User: I'd like to learn what makes a small protein bind well to a bacterial DUF86 domain-containing protein. The sequence may be just one domain of it.
Target: MTQHDDRVRIRHALDAARKILASTKSWSRKDLDLEQLPTLGLIRLLEVIGEAAAQVSVETQAAHPDVPWRKMTGLRHRLIHGYFNVNLDIVWDTIQEDLPPLIRSLDQALRTLGTD
Starting binder, 67 residues: SEARAIKKMKELEKVSLKAKSEGKSKKEIIVITYAEYLKSADDDDDDEEDEMVLSFLKELFAYLKSQ

This is the structural model for those sequences.
Amino acid sequence: MTQHDDRVRIRHALDAARKILASTKSWSRKDLDLEQLPTLGLIRLLEVIGEAAAQVSVETQAAHPDVPWRKMTGLRHRLIHGYFNVNLDIVWDTIQEDLPPLIRSLDQALRTLGTD
Amino acid sequence: SEARAIKKMKELEKVSLKAKSEGKSKKEIIVITYAEYLKSADDDDDDEEDEMVLSFLKELFAYLKSQ
């Protein structure tokens, strides 16, 4: 697996996370509503983050352990429950608590991968 | 739980020592050990337990890099 592909995947996750934070900047938990397209878009972007993380090589993951790779790849599983429902409390907590530090760690990983 | 985290830390340490005894490079030891951490993921793990194990791995990797 090439290091270029890892950078692309990290960039995808970073862009998705930034878009989620920008879109929810003025929101509260009550603004999350599965009947509304913006909420469905946020959920899809969270899935993109997990998908991108799953495609990053173990070598790159091991070199950047400050990135919560395991938490990212497990995100889809935690969001989707067997009732065809999305747990919006978990979605909200992920956005508020996990995305800001995730963005910082991914940005640092990208800068490091660009040096060789 | 703390007990599960300690058990995982001991298993990961054992993996790293075995790789070292086999003559693996420090980069290889780091990757092998991290891969084992990923494989040992458990649906029952909480964030605190995982943070303990990850903190241990970061210290181990820092030590290996300093050699």
How does this design sit?

Advisor: Its second helix, the following loop and its third helix face the target. From helix 2, Ile30 lies against target Ala62, Val31 against Glu59, Tyr34 against Gln61, Ala62 and Trp69, Tyr37 against Arg70, and Leu38 against Val58. In the loop, Ala41 rests on Arg70, Asp42 hydrogen-bonds to it through its backbone, and Asp45 pairs with it by charge. In helix 3, Asp47 pairs with Lys71, Asp50 with Arg70, and Lys58 with Asp66. Binder Lys8 is a blemish: it sits near Arg70, which has the same charge. These structures come from a model, and the binding outcomes are computed from them, not measured.

User: The first mutant has two mutations: leucine 38 to valine and phenylalanine 61 to tyrosine. Leu38 covers target Val58, while Phe61, in helix 3, only grazes Ala62 and Pro65. Stronger binder, weaker binder, or no change?

Advisor: Weaker binder, by a large predicted margin, so the starting design remains the running best. The model no longer finds a trustworthy placement for either residue. Valine is smaller than leucine, and tyrosine adds a polar group to a greasy ring; either could plausibly hurt, and the pair can't be separated here.

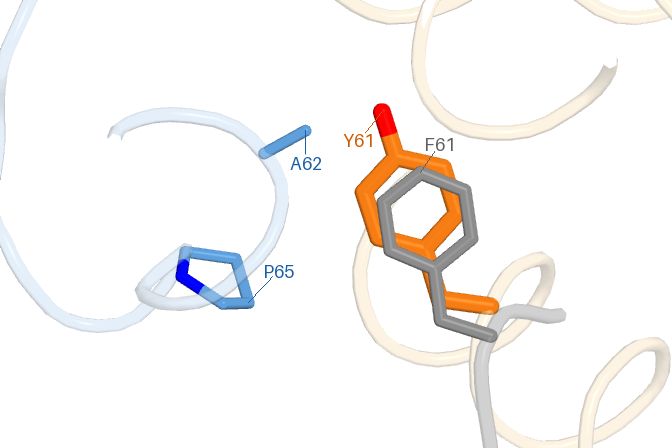
Phenylalanine 61 to tyrosine, with the old side chain in gray, the new one in orange and target Ala62 and Pro65 in blue. These views use one predicted model apiece and draw its polar contacts as dashes; the text counts only contacts that most of the models share.

User: Next, aspartate 42 to tyrosine, in the loop. Asp42 touches target Arg70 only through a backbone hydrogen bond. How does predicted affinity change?

Advisor: Predicted affinity rises, and this mutant becomes the running best. Tyr42 spreads over Arg70, Lys71 and Arg78. Nearby, Ser40 now hydrogen-bonds to Arg70 through both backbone and side chain, and Ala41 does so through its backbone, though Ala41 no longer rests against it. A likely reason is that an aromatic ring offers broad surface to long, positively charged side chains.

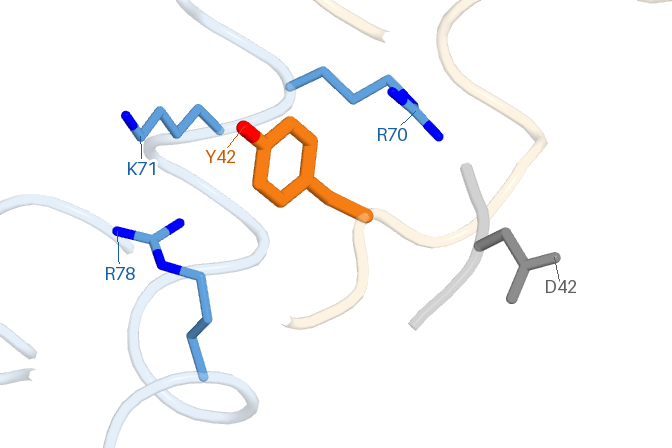
Aspartate 42 to tyrosine beside target Arg70, Lys71 and Arg78, with the old binder laid onto the new pose.

User: On that background, take lysine 58 to isoleucine. Lys58, in helix 3, lies along target Pro65 and Asp66 and forms a salt bridge with Asp66. Is the mutant a poorer binder than the running best?

Advisor: Yes, it is predicted to be poorer, so Lys58 stays. Ile58 keeps Pro65 but loses Asp66. Ile30 gains contact with Ala62, while Tyr42 lets go of Lys71 and Arg78. The simplest inference is that a greasy side chain can't replace the charge pair with Asp66.

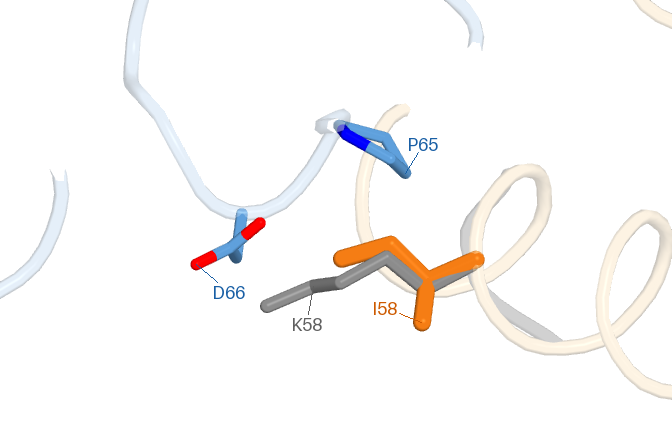
Lysine 58 to isoleucine, near target Pro65 and Asp66.

User: What about tyrosine 42 to phenylalanine? Tyr42 covers target Arg70, Lys71 and Arg78, and this mutation removes only its hydroxyl. Does it improve or worsen binding?

Advisor: It worsens binding, according to the prediction, and Tyr42 is kept. Phe42 still covers Arg70 but not the other two, and Ser40 loses its side-chain hydrogen bond to Arg70. The ring alone seems not to be enough; the polar hydroxyl probably helps among these charged residues.

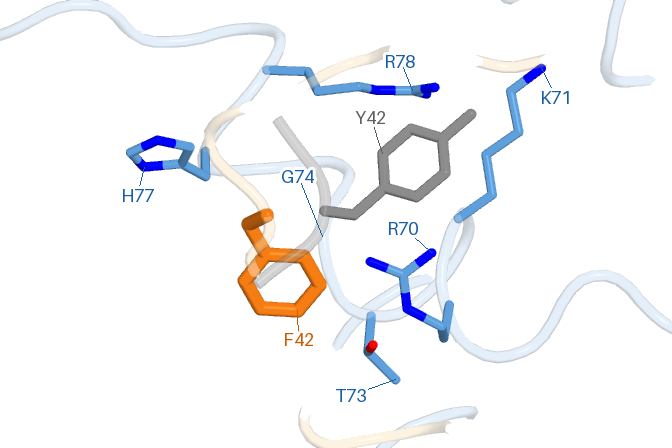
Tyrosine 42 to phenylalanine, surrounded by target Arg70, Lys71, Thr73, Gly74, His77 and Arg78.

User: Now a double mutant: tyrosine 42 to aspartate with aspartate 47 to glutamate. Tyr42 has its three basic neighbors, and Asp47, in helix 3, forms a salt bridge with target Lys71. Which bin does it go in?

Advisor: Weaker binder, and the predicted drop is large. The running best is unchanged. Asp42 finds no lasting contact, Glu47 is only marginally near Lys71, and the hydrogen bonds from Ser40 and Ala41 to Arg70 disappear. Losing Tyr42 probably accounts for part of this, since gaining it alone helped. Glutamate has the same charge as aspartate but is longer, and its own share is unknown.

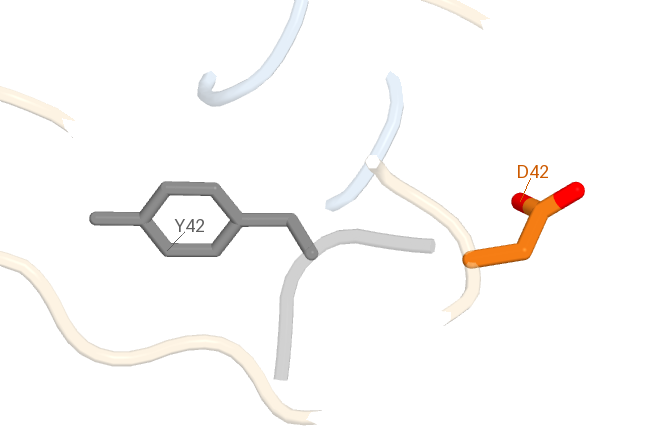
Tyrosine 42 to aspartate, with the old binder laid onto the new pose and no target residue close enough to be drawn.

User: Consider aspartate 45 to tyrosine, also in the loop. In the running best, Asp45 has no steady partner on the target. What happens to predicted affinity?

Advisor: Predicted affinity falls, so Asp45 stays. Tyr45 does reach Arg70, Lys71 and Arg78, and Tyr42 picks up a hydrogen bond and packing with Thr73. But Tyr42 leaves Lys71, and Ser40 swaps its hydrogen bonds to Arg70 for simple packing. A second ring may disturb a loop that was already well placed, and it also removes a negative charge near a basic patch.

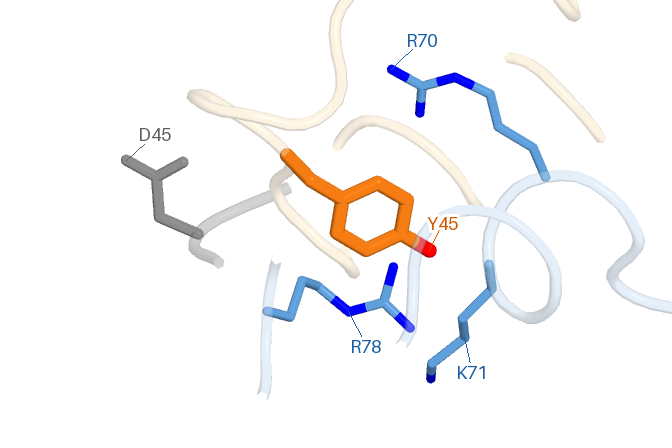
Aspartate 45 to tyrosine beside target Arg70, Lys71 and Arg78, with the old binder laid onto the new pose.

User: Another pair: serine 40 to lysine and tyrosine 42 to aspartate. Ser40 hydrogen-bonds to target Arg70 through backbone and side chain, and Tyr42 covers Arg70, Lys71 and Arg78. Is this a poorer binder than the running best?

Advisor: Yes, a poorer one by prediction, and neither mutation is carried forward. Lys40 and Asp42 both end up at the edge of Arg70. Ala41 rests on Arg70 but loses its backbone hydrogen bond, Asp43 meets His77, and Leu38 drops Val58. Lysine beside Arg70 sets like charges together, which probably adds to the cost of losing Tyr42, though the two effects aren't separated.

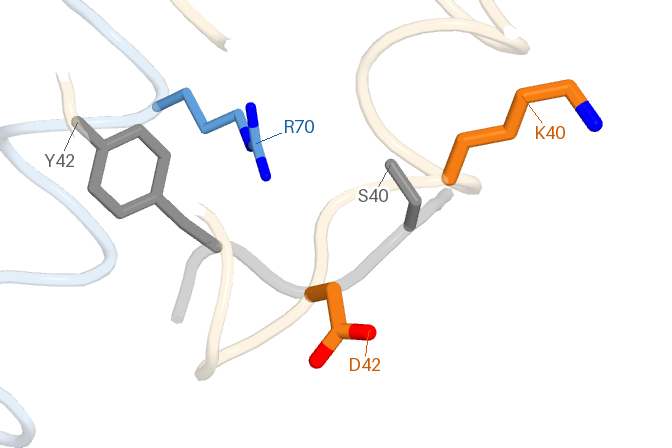
Serine 40 to lysine and tyrosine 42 to aspartate, near target Arg70, with the old binder laid onto the new pose.

User: Something gentler: isoleucine 30 to valine, in helix 2. Ile30 lies just at the edge of target Ala62. Better or worse?

Advisor: Worse, in the prediction, so Ile30 remains. Val30 has the same marginal contact with Ala62, and nothing else shifts, so the contacts don't explain the result. Valine is slightly smaller, which may leave the greasy surface less well filled.

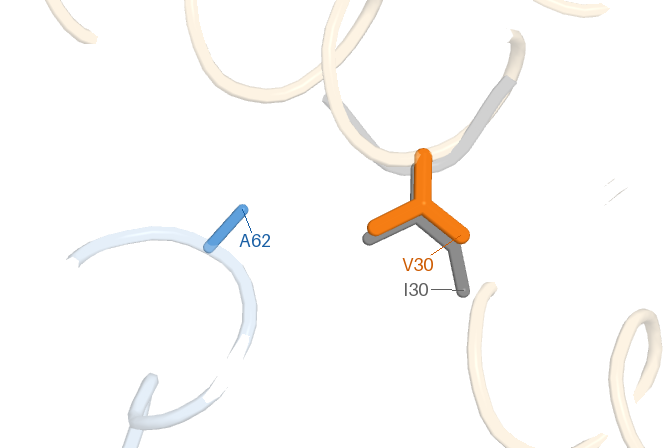
Isoleucine 30 to valine, near target Ala62.

User: Back to the loop, with tyrosine 42 to asparagine. The side chain covering target Arg70, Lys71 and Arg78 becomes small and polar. Stronger, weaker, or no change?

Advisor: Weaker binder, as predicted, and Tyr42 stays. Asn42 only skirts Arg70. Ala41 rests on Arg70 but gives up its backbone hydrogen bond, Ser40 loses its side-chain one, and Leu38 leaves Val58. Asparagine is polar but has no ring, so it likely offers too little surface here.

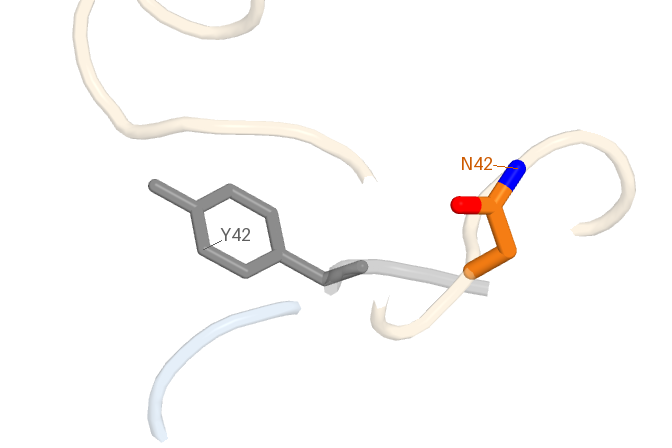
Tyrosine 42 to asparagine, with the old binder laid onto the new pose and no target residue close enough to be drawn.

User: Here aspartate 45 to tyrosine returns, joined by leucine 54 to arginine. Asp45 has no steady contact, and Leu54, in helix 3, just reaches target Pro65. How does predicted affinity respond?

Advisor: Predicted affinity rises, and the running best now carries both Tyr45 and Arg54. Arg54's side chain hydrogen-bonds to the backbone of Asp66 and lies against Pro68. Tyr45 covers Arg70 and Lys71. Tyr42 shifts, bonding to Thr73 and meeting Gly74 but leaving Arg70, and Ser40 loses its hydrogen bonds. Since Tyr45 alone was predicted to hurt on this same background, Arg54 probably supplies the benefit, perhaps helped by its charge near Asp66.

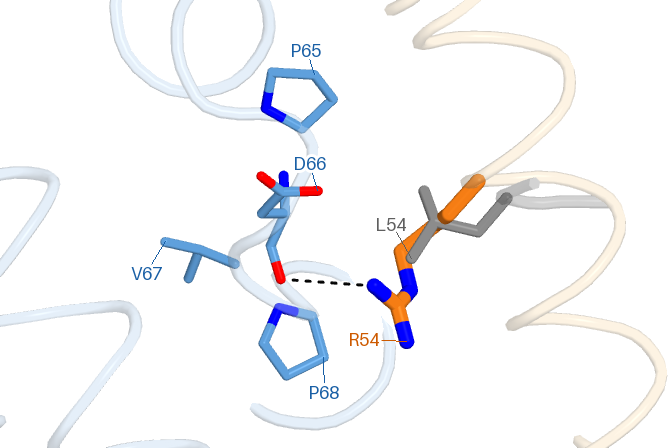
Leucine 54 to arginine, near target Pro65, Asp66, Val67 and Pro68.

User: Then leucine 38 to isoleucine. Leu38, near the end of helix 2, covers target Val58. Is the mutant a poorer binder than the running best?

Advisor: Yes, poorer by prediction, so Leu38 stays for now. Ile38 turns up against Trp69 and Arg70 instead of Val58. The two side chains are equal in size but branch differently, so shape is the likelier issue than greasiness.

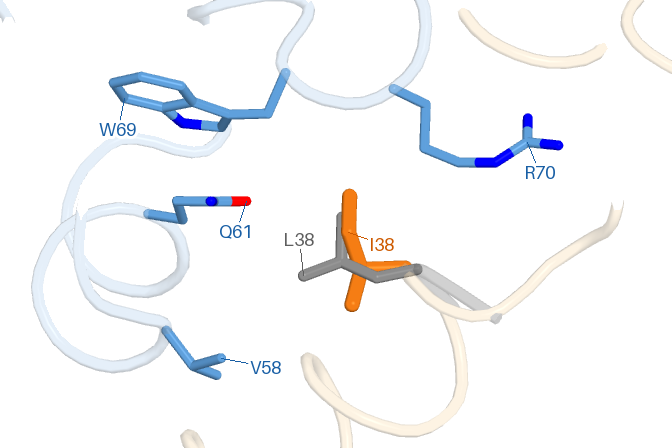
Leucine 38 to isoleucine, among target Val58, Gln61, Trp69 and Arg70.

User: And phenylalanine 61 to leucine? Phe61 now rests against target Ala62. Does this help or harm?

Advisor: It harms binding, with a large predicted loss, and Phe61 is kept. Leu61 contacts Pro65 instead of Ala62, and Arg54 even gains a hydrogen bond to the backbone of Pro65. The contact changes alone don't account for so large a drop. Leucine is greasy but lacks the broad ring, which may be what matters.

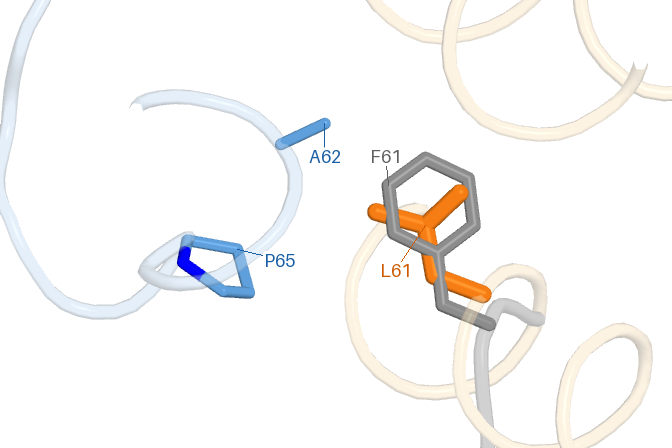
Phenylalanine 61 to leucine, near target Ala62 and Pro65.

User: Next, valine 31 to alanine, in helix 2, where Val31 sits against target Glu59. Which bin?

Advisor: Weaker binder, by prediction; Val31 stays. Ala31 is only marginally near Val58 and Glu59, and Leu38 loses Val58 as well. Alanine is probably too small to fill the space.

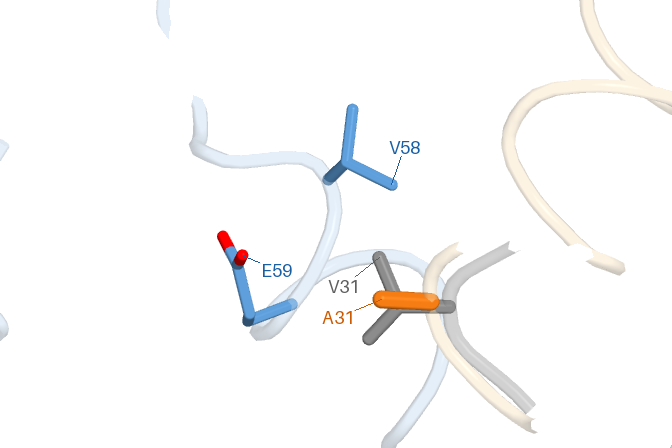
Valine 31 to alanine, near target Val58 and Glu59.

User: Lysine 58 to isoleucine comes up again, now with Arg54 and Tyr45 in place. Lys58 still touches target Pro65 and Asp66 and keeps its salt bridge. What does predicted affinity do this time?

Advisor: This time predicted affinity rises, and Ile58 joins the running best. It keeps contact with both Pro65 and Asp66, although the salt bridge is gone. Arg54 adds a hydrogen bond to the backbone of Pro65, and Tyr45 reaches Arg78. The same mutation lost earlier, so the background matters. Perhaps Arg54 now supplies the positive charge near Asp66, freeing position 58 to be greasy.

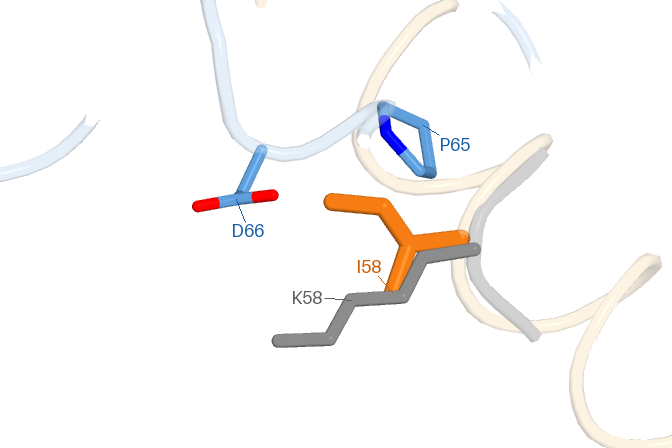
Lysine 58 to isoleucine, near target Pro65 and Asp66.

User: How about tyrosine 37 to leucine? Tyr37, in helix 2, lies against target Arg70. Is it a poorer binder than the running best?

Advisor: Yes, much poorer in the prediction, so Tyr37 stays. The model gives no dependable placement for Leu37, so its contacts can't be read. Leucine lacks tyrosine's ring and hydroxyl, and one or both probably matter beside Arg70.

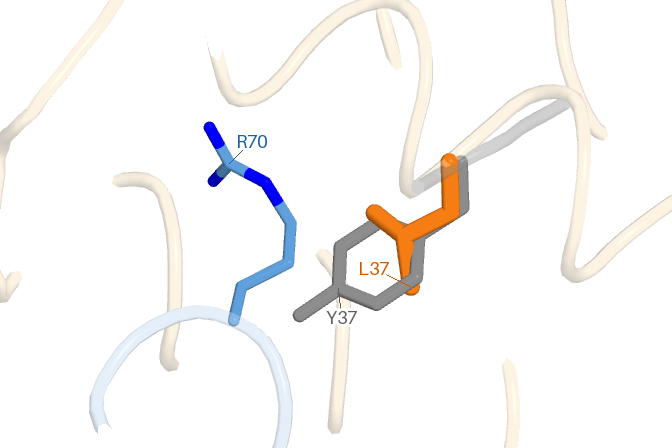
Tyrosine 37 to leucine near target Arg70, with the variant laid onto the earlier design's pose.

User: Another double mutant: leucine 38 to alanine and tyrosine 45 to aspartate. Leu38 touches target Val58 and Arg70, and Tyr45 covers Arg70, Lys71 and Arg78. Improvement or not?

Advisor: An improvement, by prediction, and both mutations enter the running best. Ala38 only brushes Arg70, and Asp45 has no steady contact. In return, Tyr42 settles back onto Arg70, Ser40 regains its side-chain hydrogen bond to it, and Tyr37 adds a backbone one. Tyr34 loses Trp69, and Tyr42 loses Thr73. Removing bulk may let the loop sit closer to Arg70. The return to Asp45 fits its earlier showing, but the credit can't be divided.

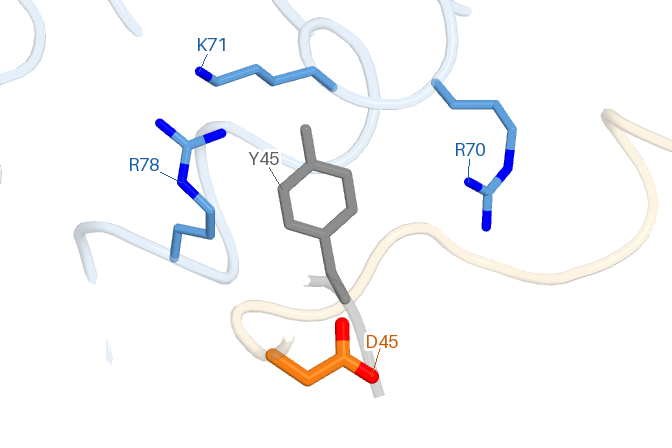
Tyrosine 45 to aspartate, near target Arg70, Lys71 and Arg78.

User: Now isoleucine 58 to methionine, with Ile58 resting on target Pro65 and Asp66. Stronger, weaker, or no change?

Advisor: Weaker binder, the prediction says, so Ile58 stays. Met58 touches the same two residues, so the contacts don't explain the loss. Methionine is more flexible, and holding it in place may cost more.

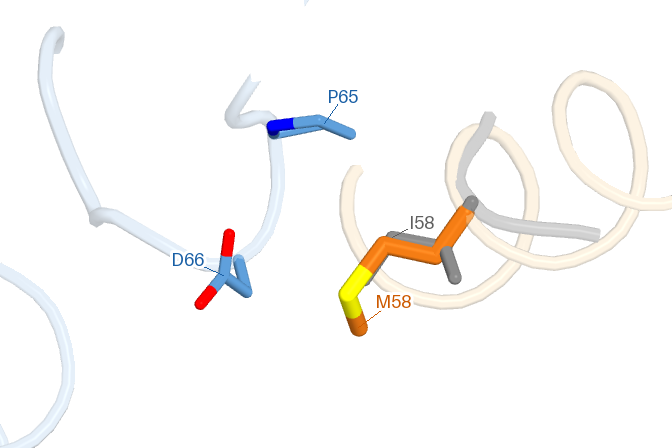
Isoleucine 58 to methionine, near target Pro65 and Asp66.

User: Which design is the overall best, then?

Advisor: It is the running best with Ala38, Tyr42, Arg54 and Ile58, and with the original Asp45. It is predicted to bind far better than the start, through a confidently modelled interface, though whether it really binds is unknown.
Final design: SEARAIKKMKELEKVSLKAKSEGKSKKEIIVITYAEYAKSAYDDDDDEEDEMVRSFLIELFAYLKSQ

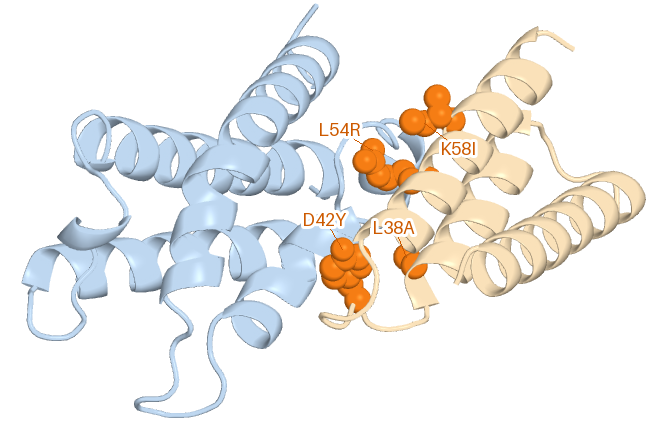
The whole final complex, with the target in pale blue, the binder in pale orange and the side chains that differ from the start as orange spheres.

User: So what does this target want from a binder?

Advisor: The predictions favor three things.

First, cover the basic patch of Arg70, Lys71 and Arg78. Position 42 wants tyrosine: phenylalanine and asparagine each fare worse, as does aspartate. Tyr37 should stay, since leucine there is costly. Keep Ser40 and Ala41 free to hydrogen-bond to Arg70, and avoid placing lysine at 40, though that was tried only alongside the loss of Tyr42. Asp47 and Asp50 supply matching negative charge; glutamate at 47 is doubtful, but was never tested alone. Aspartate looks better than tyrosine at 45, where more contact didn't mean better predicted binding.

Second, give the stretch from Pro65 to Pro68 one well-placed positive charge and a greasy neighbor. Arginine at 54 appears to fill the first role. With it present, isoleucine suits 58 better than lysine or methionine; without it, lysine is preferred.

Third, fill the greasy surface around Val58 and Ala62 snugly. Ile30 and Val31 both lose out to smaller side chains. Phe61 wants to remain phenylalanine: leucine is much worse, and tyrosine failed in a pair. Position 38 is less settled. Isoleucine does worse than leucine, valine failed in a pair, and alanine succeeded only together with Asp45.

Above all, judge a mutation in its background: the same change at 58 lost once and won later.